# Reading a nanobody's CDR3 loop against a lacewing odorant binding protein

The target is odorant binding protein 5 from Chrysopinae, the green lacewings; the chain shown may be one domain of it. Proteins of this family carry small, mostly greasy odor molecules in insects.

Target sequence: MKNFITLCVIAAAFCIVQNQAKITAEQQKTFKQRSEECKTETKVDPQLIENVKKGEAVSSDDFKAYAICLTKRLQLLNDAGDVNMEKALSLLPAGEDKAAAQKSLEKCQNIKVDELNNTKFLRSLCIYKEFKGIL

The binder is a nanobody, a single antibody domain of 119 residues, numbered here sequentially along the chain.

Starting nanobody: QVKLQESGGGLVQPGESLTLSCAVSVRIYQFVALGWYRQAPGKQREMVASISRDGSTNYLDSVKGRFTVSRDNTKNTVKLQMNSLKPEDTAIYYCNALYRFDSFRIAYWGQGTQVTVSS

Folding the sequences together gives this model.
């Protein structure tokens, strides 16, 4: 009894961690589809996307259009540059701390610079950070 | 809006000097690094010189001792002094600024200025 209870607690913790890291198969399909649409639309170099995933420097001129396209097509950012909080929270993996994510996404909405497309770009990067490379 | 505009390129003879200048439309102190890259026909773009916010510099080995990068925070300019120019230095030279935004590094580029050293 005692050893069985200990094993179940450990296994339950492991399952919870795995569930927090997973998005649904349908969400993965949607992210991939929108990414491919934006790669075609903006003609971004696919290697640049991989470099951003590795944490390398992102060229503003080469990546901006792709980043804005992707957040728009995922309905995370509108044409005025406003973050769609409800949609963004709905796309998080199951088990994510939505209150903490909301705080982080509110910081994204507070970013504002002179030019609208630059505001959209920085907000898109901010949103990307919250999704930890799912995009 | 961040804009970088290079000037000072041209055609020179071997052994001569050129000074490239890059005018930046915002205060350059906000960048963690500023510098110069070059691209010769058929070759990849390569870093030539960089200068960090604290004034530390780094140079491509083939230009050390001949090229000097500097910055002027008051004029918002970055300069590259190129001495003892060789035909191998022929390239388009690009100004570059690196901005840290949260965990991201964002690179800004100028349009480039041609430097040609006659053979």
């Amino acid at each position: 009894m005692k050893n069985f209870i200990t094993l179940c607690v450990i296994a339950a913790a492991f399952c919870i961690v795995q569930n927090q890291a997973k998005i649904t198969a349908e969400q993965q399909k949607t992210f991939k589809q929108r990414s491919e649409e934006c790669k075609t639309e903006t003609k971004v170099d696919p290697q640049l996307i991989e470099n951003v995933k590795k944490g390398e420097a992102v060229s503003s001129d080469d990546f901006k259009a792709y980043a804005i396209c992707l957040t728009k097509r995922l309905q995370l950012l509108n044409d005025a540059g406003d973050v769609n909080m409800e949609k963004a929270l709905s796309l998080l993996p199951a088990g994510e701390d939505k209150a903490a994510a909301q705080k982080s996404l509110e910081k994204c909405q507070n970013i504002k610079v002179d030019e609208l497309n630059n505001t959209k770009f920085l907000r898109s990067l901010c949103i990307y950070k919250e999704f930890k490379g799912i995009l | 809006q961040v804009k970088l505009q290079e000037s000072g390129g041209g055609l020179v003879q071997p052994g001569e000097s050129l000074t490239l200048s890059c005018a930046v439309s915002v205060r350059i102190y906000q960048f963690v690094a500023l510098g110069w890259y070059r691209q010769a026909p058929g070759k990849q773009r390569e870093m030539v010189a960089s200068i960090s916010r604290d004034g530390s510099t780094n140079y491509l080995d083939s230009v050390k001792g001949r090229f000097t990068v500097s910055r002027d925070n008051t004029k918002n300019t970055v300069k590259l002094q190129m001495n003892s120019l060789k035909p191998e230095d022929t390239a388009i030279y690009y100004c570059n600024a690196l901005y840290r935004f949260d965990s991201f590094r964002i690179a800004y580029w100028g349009q480039g200025t041609q430097v040609t050293v006659s053979s």

Every structure and every binding outcome described here was computed by a model; none was measured at the bench.

The site lies on the target's helices and the loops beside them. The helices supply Val52, Ser60, Asn118, Phe121, Leu122, Leu125, Cys126, Tyr128 and Lys129; the loops supply Gly55, Glu56, Ala57, Val58, Ser59, Ile111, Asp114 and Leu135. Much of this surface is greasy, with charge at Glu56, Asp114 and Lys129. On the nanobody side, attention falls on CDR3, the variable loop that includes residues 101 to 108. The model can't place the starting nanobody with confidence, so its contacts can't be read at the outset.

## Round 1: lysine in place of Arg105

The binding call for lysine in place of Arg105 against the target is no change, by the model's prediction, and arginine stays in the parent sequence. Residue 105 sits in the middle of CDR3. The parent offers no reliable contacts for Arg105, but the modelled Lys105 rests against the target's Ala57 and shares a backbone-to-backbone hydrogen bond with Val58. Both side chains are long and positively charged, which probably explains why the swap matters so little.

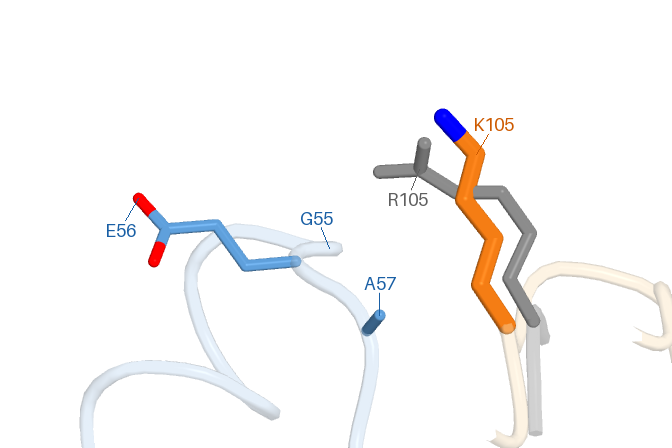
Lysine (orange) in place of the binder's Arg105 (gray), with the target's Gly55, Glu56 and Ala57 in blue. Here and below, any dashes link polar atoms that lie close in one sampled model; a bond that most other predictions lack is treated as absent in the text.

## Round 2: glycine in place of Arg105

I'd call glycine in place of Arg105 a predicted loser for binding the target, and the parent sequence keeps its arginine. This replacement strips the side chain away entirely. Neither version is placed reliably, so no lost contact can be named. A plausible reading is that the loop misses the bulk of a side chain here, and glycine's extra flexibility may add to the cost.

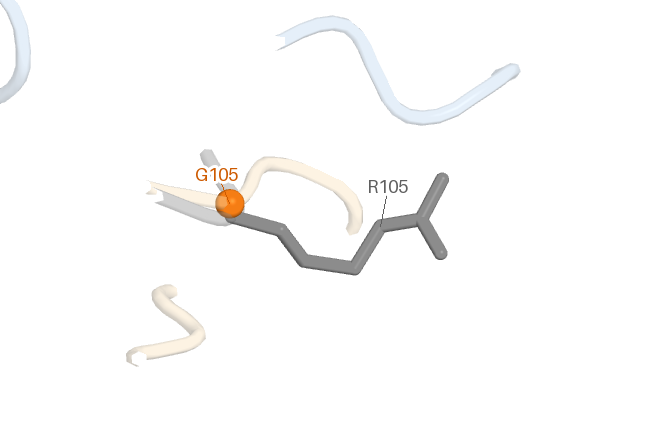
Glycine in place of the binder's Arg105, with the old binder laid onto the new pose and no target residue close enough to be drawn.

## Round 3: threonine in place of Ser103

Predicted affinity class for threonine in place of Ser103: unaltered. The parent sequence goes forward with serine. Residue 103 lies two positions before Arg105 in CDR3. The model gives no trustworthy contacts for either residue. Threonine keeps serine's hydroxyl and adds only a methyl group, so a small effect is unsurprising.

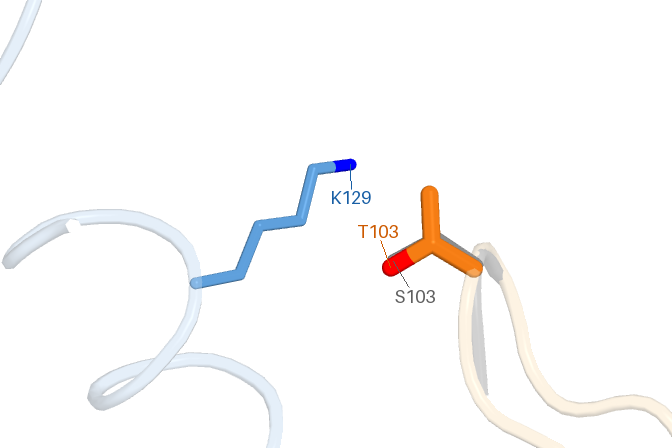
Threonine in place of the binder's Ser103, with the target's Lys129.

## Round 4: valine in place of Ile106

The predicted binding call for valine in place of Ile106 against the target is a loss, so isoleucine remains. Residue 106 follows Arg105 in CDR3. Valine is just as greasy as isoleucine but one carbon smaller. With no dependable pose before or after, the contacts can't explain the result; the likeliest inference is that the missing carbon leaves a greasy contact underfilled.

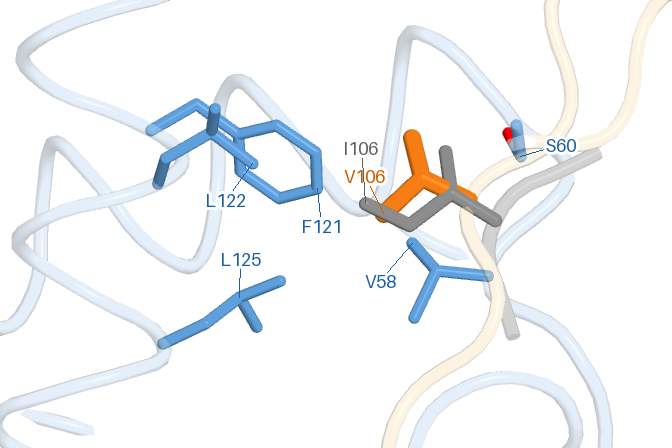
Valine in place of the binder's Ile106, with the target's Val58, Ser60, Phe121, Leu122 and Leu125.

## Round 5: leucine in place of Arg105

I'd call leucine in place of Arg105 neutral for binding the target, as far as the model can predict, and the parent sequence is unchanged. The replacement removes the positive charge but keeps a sizeable side chain. Neither residue is placed well enough to list contacts. Set beside the lysine and glycine results, this suggests that position 105 needs some side-chain bulk more than it needs charge.

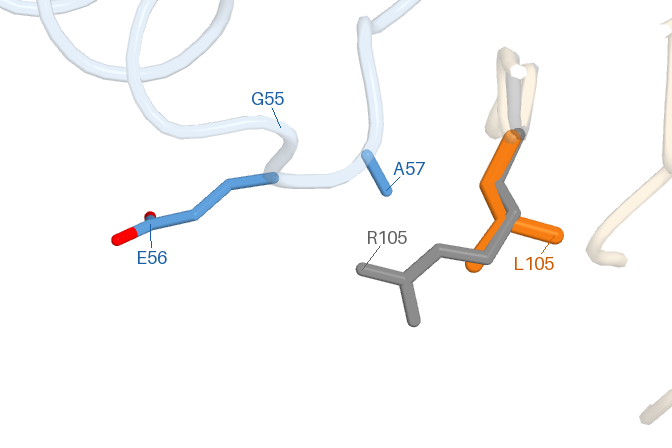
Leucine in place of the binder's Arg105, with the target's Gly55, Glu56 and Ala57.

## Round 6: proline in place of Arg105

Predicted affinity class for proline in place of Arg105: compromised. Arginine is retained. Proline's side chain closes back onto its own backbone, which makes the chain stiffer at that point. No contacts can be read on either side of the change, but a loop held in the wrong shape is a reasonable suspicion.

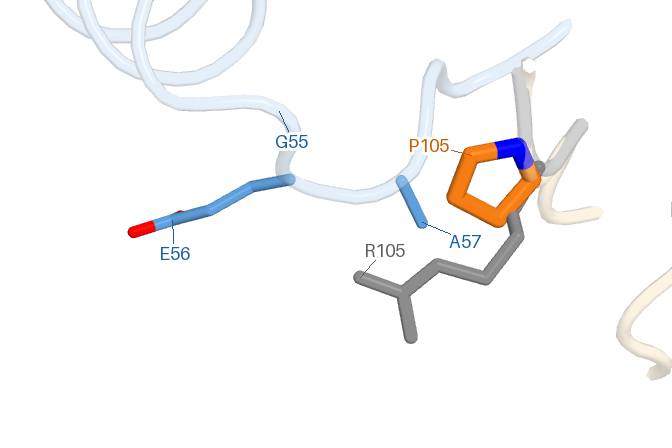
Proline in place of the binder's Arg105, with the target's Gly55, Glu56 and Ala57.

## Round 7: leucine in place of Phe101

The predicted binding call for leucine in place of Phe101 against the target is a loss, and phenylalanine stays. Residue 101 lies near the start of CDR3. Leucine is greasy too, but it lacks the flat aromatic ring and is smaller. The model doesn't settle on contacts for either residue, so it's only an inference that the ring itself is what the target rewards.

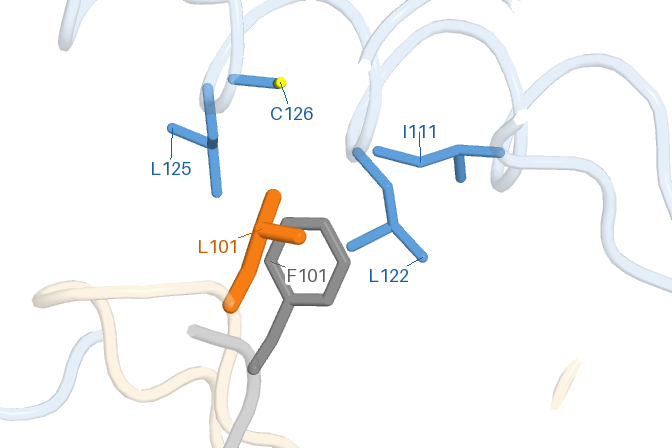
Leucine in place of the binder's Phe101, with the target's Ile111, Leu122, Leu125 and Cys126.

## Round 8: isoleucine in place of Arg105

I'd call isoleucine in place of Arg105 neutral for binding the target in the model's prediction, and the parent sequence still carries arginine. The parent's own contacts remain unreadable here. The modelled Ile105 sits against the target's Ala57, with a backbone-to-backbone hydrogen bond to Val58, just as Lys105 did. Since a charged and a greasy side chain reach the same contacts, the charge again looks dispensable.

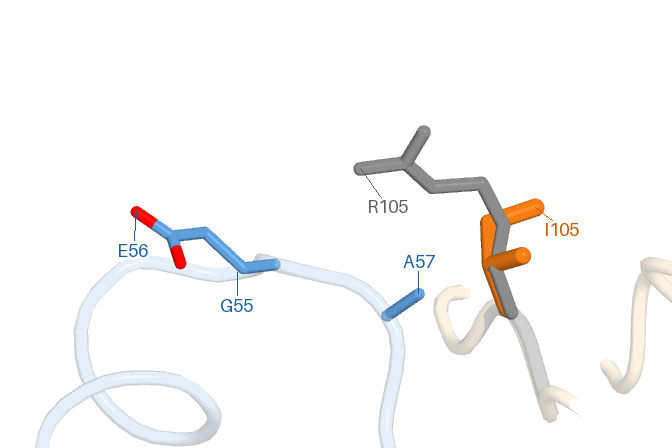
Isoleucine in place of the binder's Arg105, with the target's Gly55, Glu56 and Ala57.

## Round 9: leucine in place of Ala107

Predicted affinity class for leucine in place of Ala107: improved, and by a large margin. Leu107 enters the parent sequence. Residue 107 sits toward the end of CDR3. Ala107 had no dependable placement, whereas Leu107 lies against the target's Ala57 while its backbone hydrogen-bonds with the backbones of Val58 and Ser60. The larger greasy side chain probably covers more of the target's surface than alanine's single methyl group could.

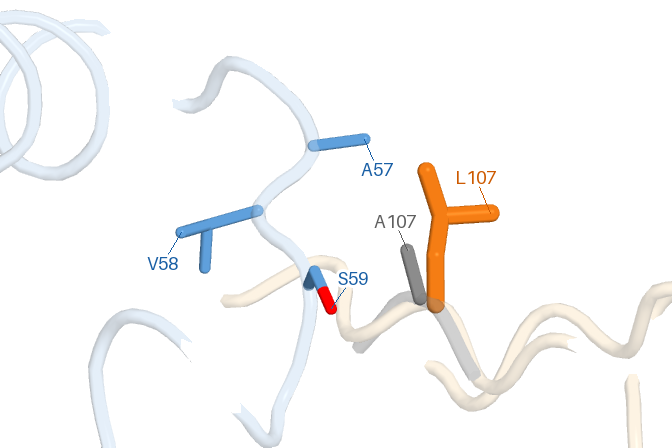
Leucine in place of the binder's Ala107, with the target's Ala57, Val58 and Ser59.

## Round 10: valine in place of Phe101

The predicted binding call for valine in place of Phe101 against the target is a large loss, so the parent sequence keeps Phe101 alongside Leu107. In this parent the contacts of Phe101 can be read: its ring nestles among the target's Ile111, Leu122, Leu125 and Cys126. Val101 has no reliable placement at all. A small, non-aromatic side chain probably can't fill that greasy pocket, which agrees with the poorer prediction for leucine at the same position.

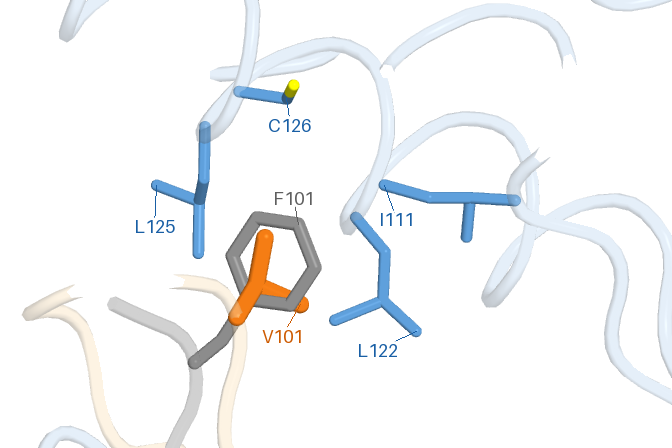
Valine in place of the binder's Phe101, with the target's Ile111, Leu122, Leu125 and Cys126.

## Round 11: tryptophan in place of Ile106

I'd call tryptophan in place of Ile106 a clear loser for binding the target, again as a prediction, with a large drop. Isoleucine stays. Ile106 touches the target's Ser60, Phe121 and Leu125. Trp106 keeps Ser60 and Phe121, gives up Leu125, and reaches Val58, Ser59, Phe63 and Lys64 instead.

The rest of the binder shifts too. Phe101 loses Leu122 and Leu125, and the backbone hydrogen bond from Gln1 moves from the target's Asp114 to Glu115. Val26 and the backbone of Arg27 pick up Asp114. The likely reason is size: tryptophan seems too big for this spot and disturbs the contacts of Phe101.

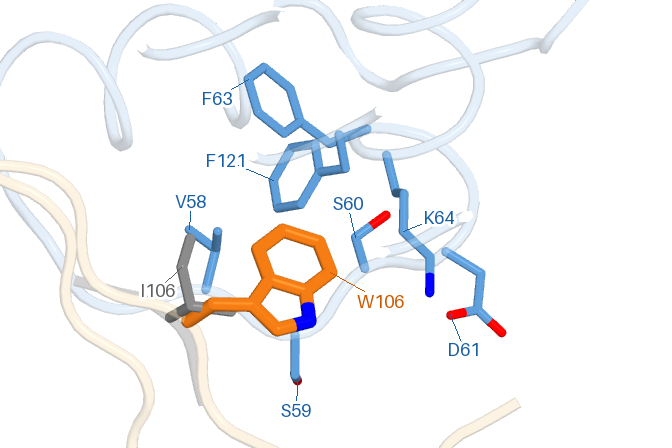
Tryptophan in place of the binder's Ile106, with the target's Val58, Ser59, Ser60, Asp61, Phe63, Lys64 and Phe121.

## Round 12: leucine in place of Ser103

Predicted affinity class for leucine in place of Ser103: compromised. Serine is kept. Ser103 makes only a glancing contact with the target's Gly55, while Leu103 leans on Lys129. On paper that is a more substantial contact, so the contacts don't explain the poorer prediction.

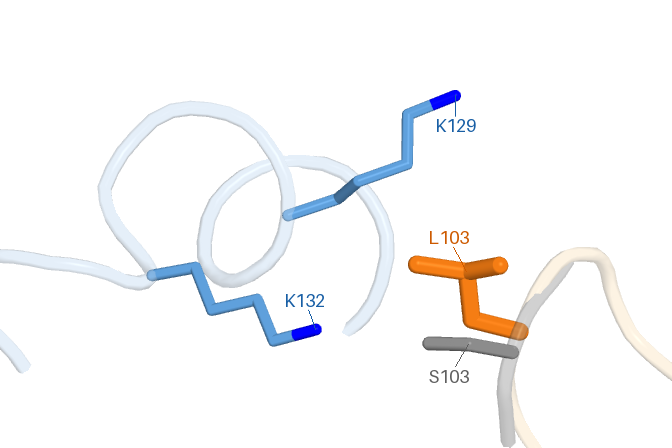
Leucine in place of the binder's Ser103, with the target's Lys129 and Lys132.

## Round 13: tryptophan in place of Phe104

The predicted binding call for tryptophan in place of Phe104 against the target is a large loss, and phenylalanine remains. Phe104, in the middle of CDR3, sits against the target's Val52, Leu125 and Leu135. Trp104 keeps the first two, loses Leu135, and adds Gly55, Glu56, Ala57 and Tyr128, along with a side-chain hydrogen bond to the backbone of Leu125. Meanwhile, Phe101 loses Cys126. The new contacts outnumber the lost ones, so a simple tally misleads here; the bulkier ring may fit only by pushing its neighbors out of place.

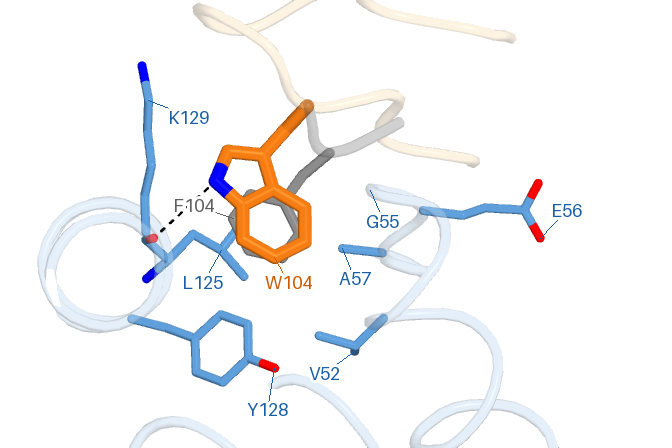
Tryptophan in place of the binder's Phe104, with the target's Val52, Gly55, Glu56, Ala57, Leu125, Tyr128 and Lys129.

## Round 14: glutamate in place of Leu107

I'd call glutamate in place of Leu107 a predicted loser for binding the target, and by a wide margin, so Leu107 stays. Leu107 brings its contact with the target's Ala57 and its backbone hydrogen bonds with Val58 and Ser60. With glutamate, the model no longer places the residue reliably. A negative charge is probably a poor substitute for a greasy side chain next to Ala57.

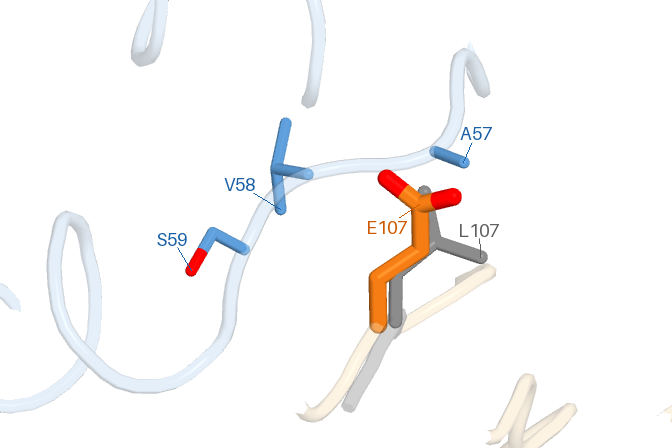
Glutamate in place of the binder's Leu107, with the target's Ala57, Val58 and Ser59.

## Round 15: phenylalanine in place of Asp102

Predicted affinity class for phenylalanine in place of Asp102: improved. Phe102 joins Leu107 in the parent sequence. Residue 102 directly follows Phe101 in CDR3. Asp102 rests against the target's Lys129; Phe102 keeps that contact and adds Cys126. The gain probably comes from the larger greasy surface, even though an acid facing a lysine looks sensible on charge alone.

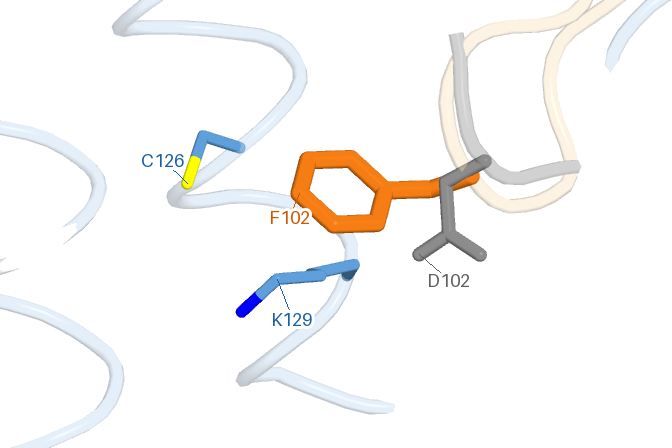
Phenylalanine in place of the binder's Asp102, with the target's Cys126 and Lys129.

## The best design and what this target wants

The best design carries two replacements, Leu107 for alanine and Phe102 for aspartate. It is predicted to bind far better than the starting nanobody, and the model is moderately confident in its interface.

Final nanobody: QVKLQESGGGLVQPGESLTLSCAVSVRIYQFVALGWYRQAPGKQREMVASISRDGSTNYLDSVKGRFTVSRDNTKNTVKLQMNSLKPEDTAIYYCNALYRFFSFRILYWGQGTQVTVSS

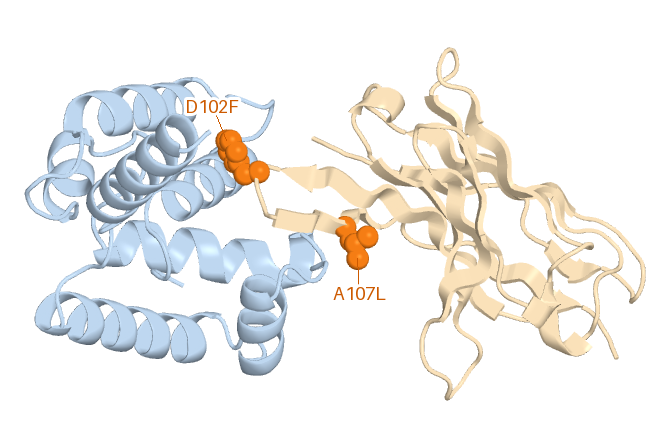
The whole final complex, with the target in pale blue, the binder in pale orange, and the side chains that differ from the start as orange spheres.

The predictions favor a CDR3 that is largely greasy and closely fitted. Position 101 wants phenylalanine, set among the target's Ile111, Leu122, Leu125 and Cys126; leucine and valine both fall short. Position 102 favors phenylalanine over aspartate, against Cys126 and Lys129. Position 104 is best left as phenylalanine, near Val52, Leu125, Tyr128 and Leu135, since tryptophan costs a great deal.

Position 106 wants isoleucine, with valine predicted to be too small and tryptophan too large. Position 107 wants leucine against Ala57, rather than alanine or a charged glutamate. Position 105 is more forgiving: arginine, lysine, leucine and isoleucine come out alike, while glycine and proline do worse. At position 103, serine and threonine are equivalent and leucine is poorer, for reasons the contacts don't show.

What to avoid, then, is extra bulk at 104 and 106, lost bulk at 101 and 106, and a negative charge at 107. One caution applies: the replacements at 105, along with threonine at 103, valine at 106 and leucine at 101, were judged before Leu107 and Phe102 were in place, so their effects could differ in the final design.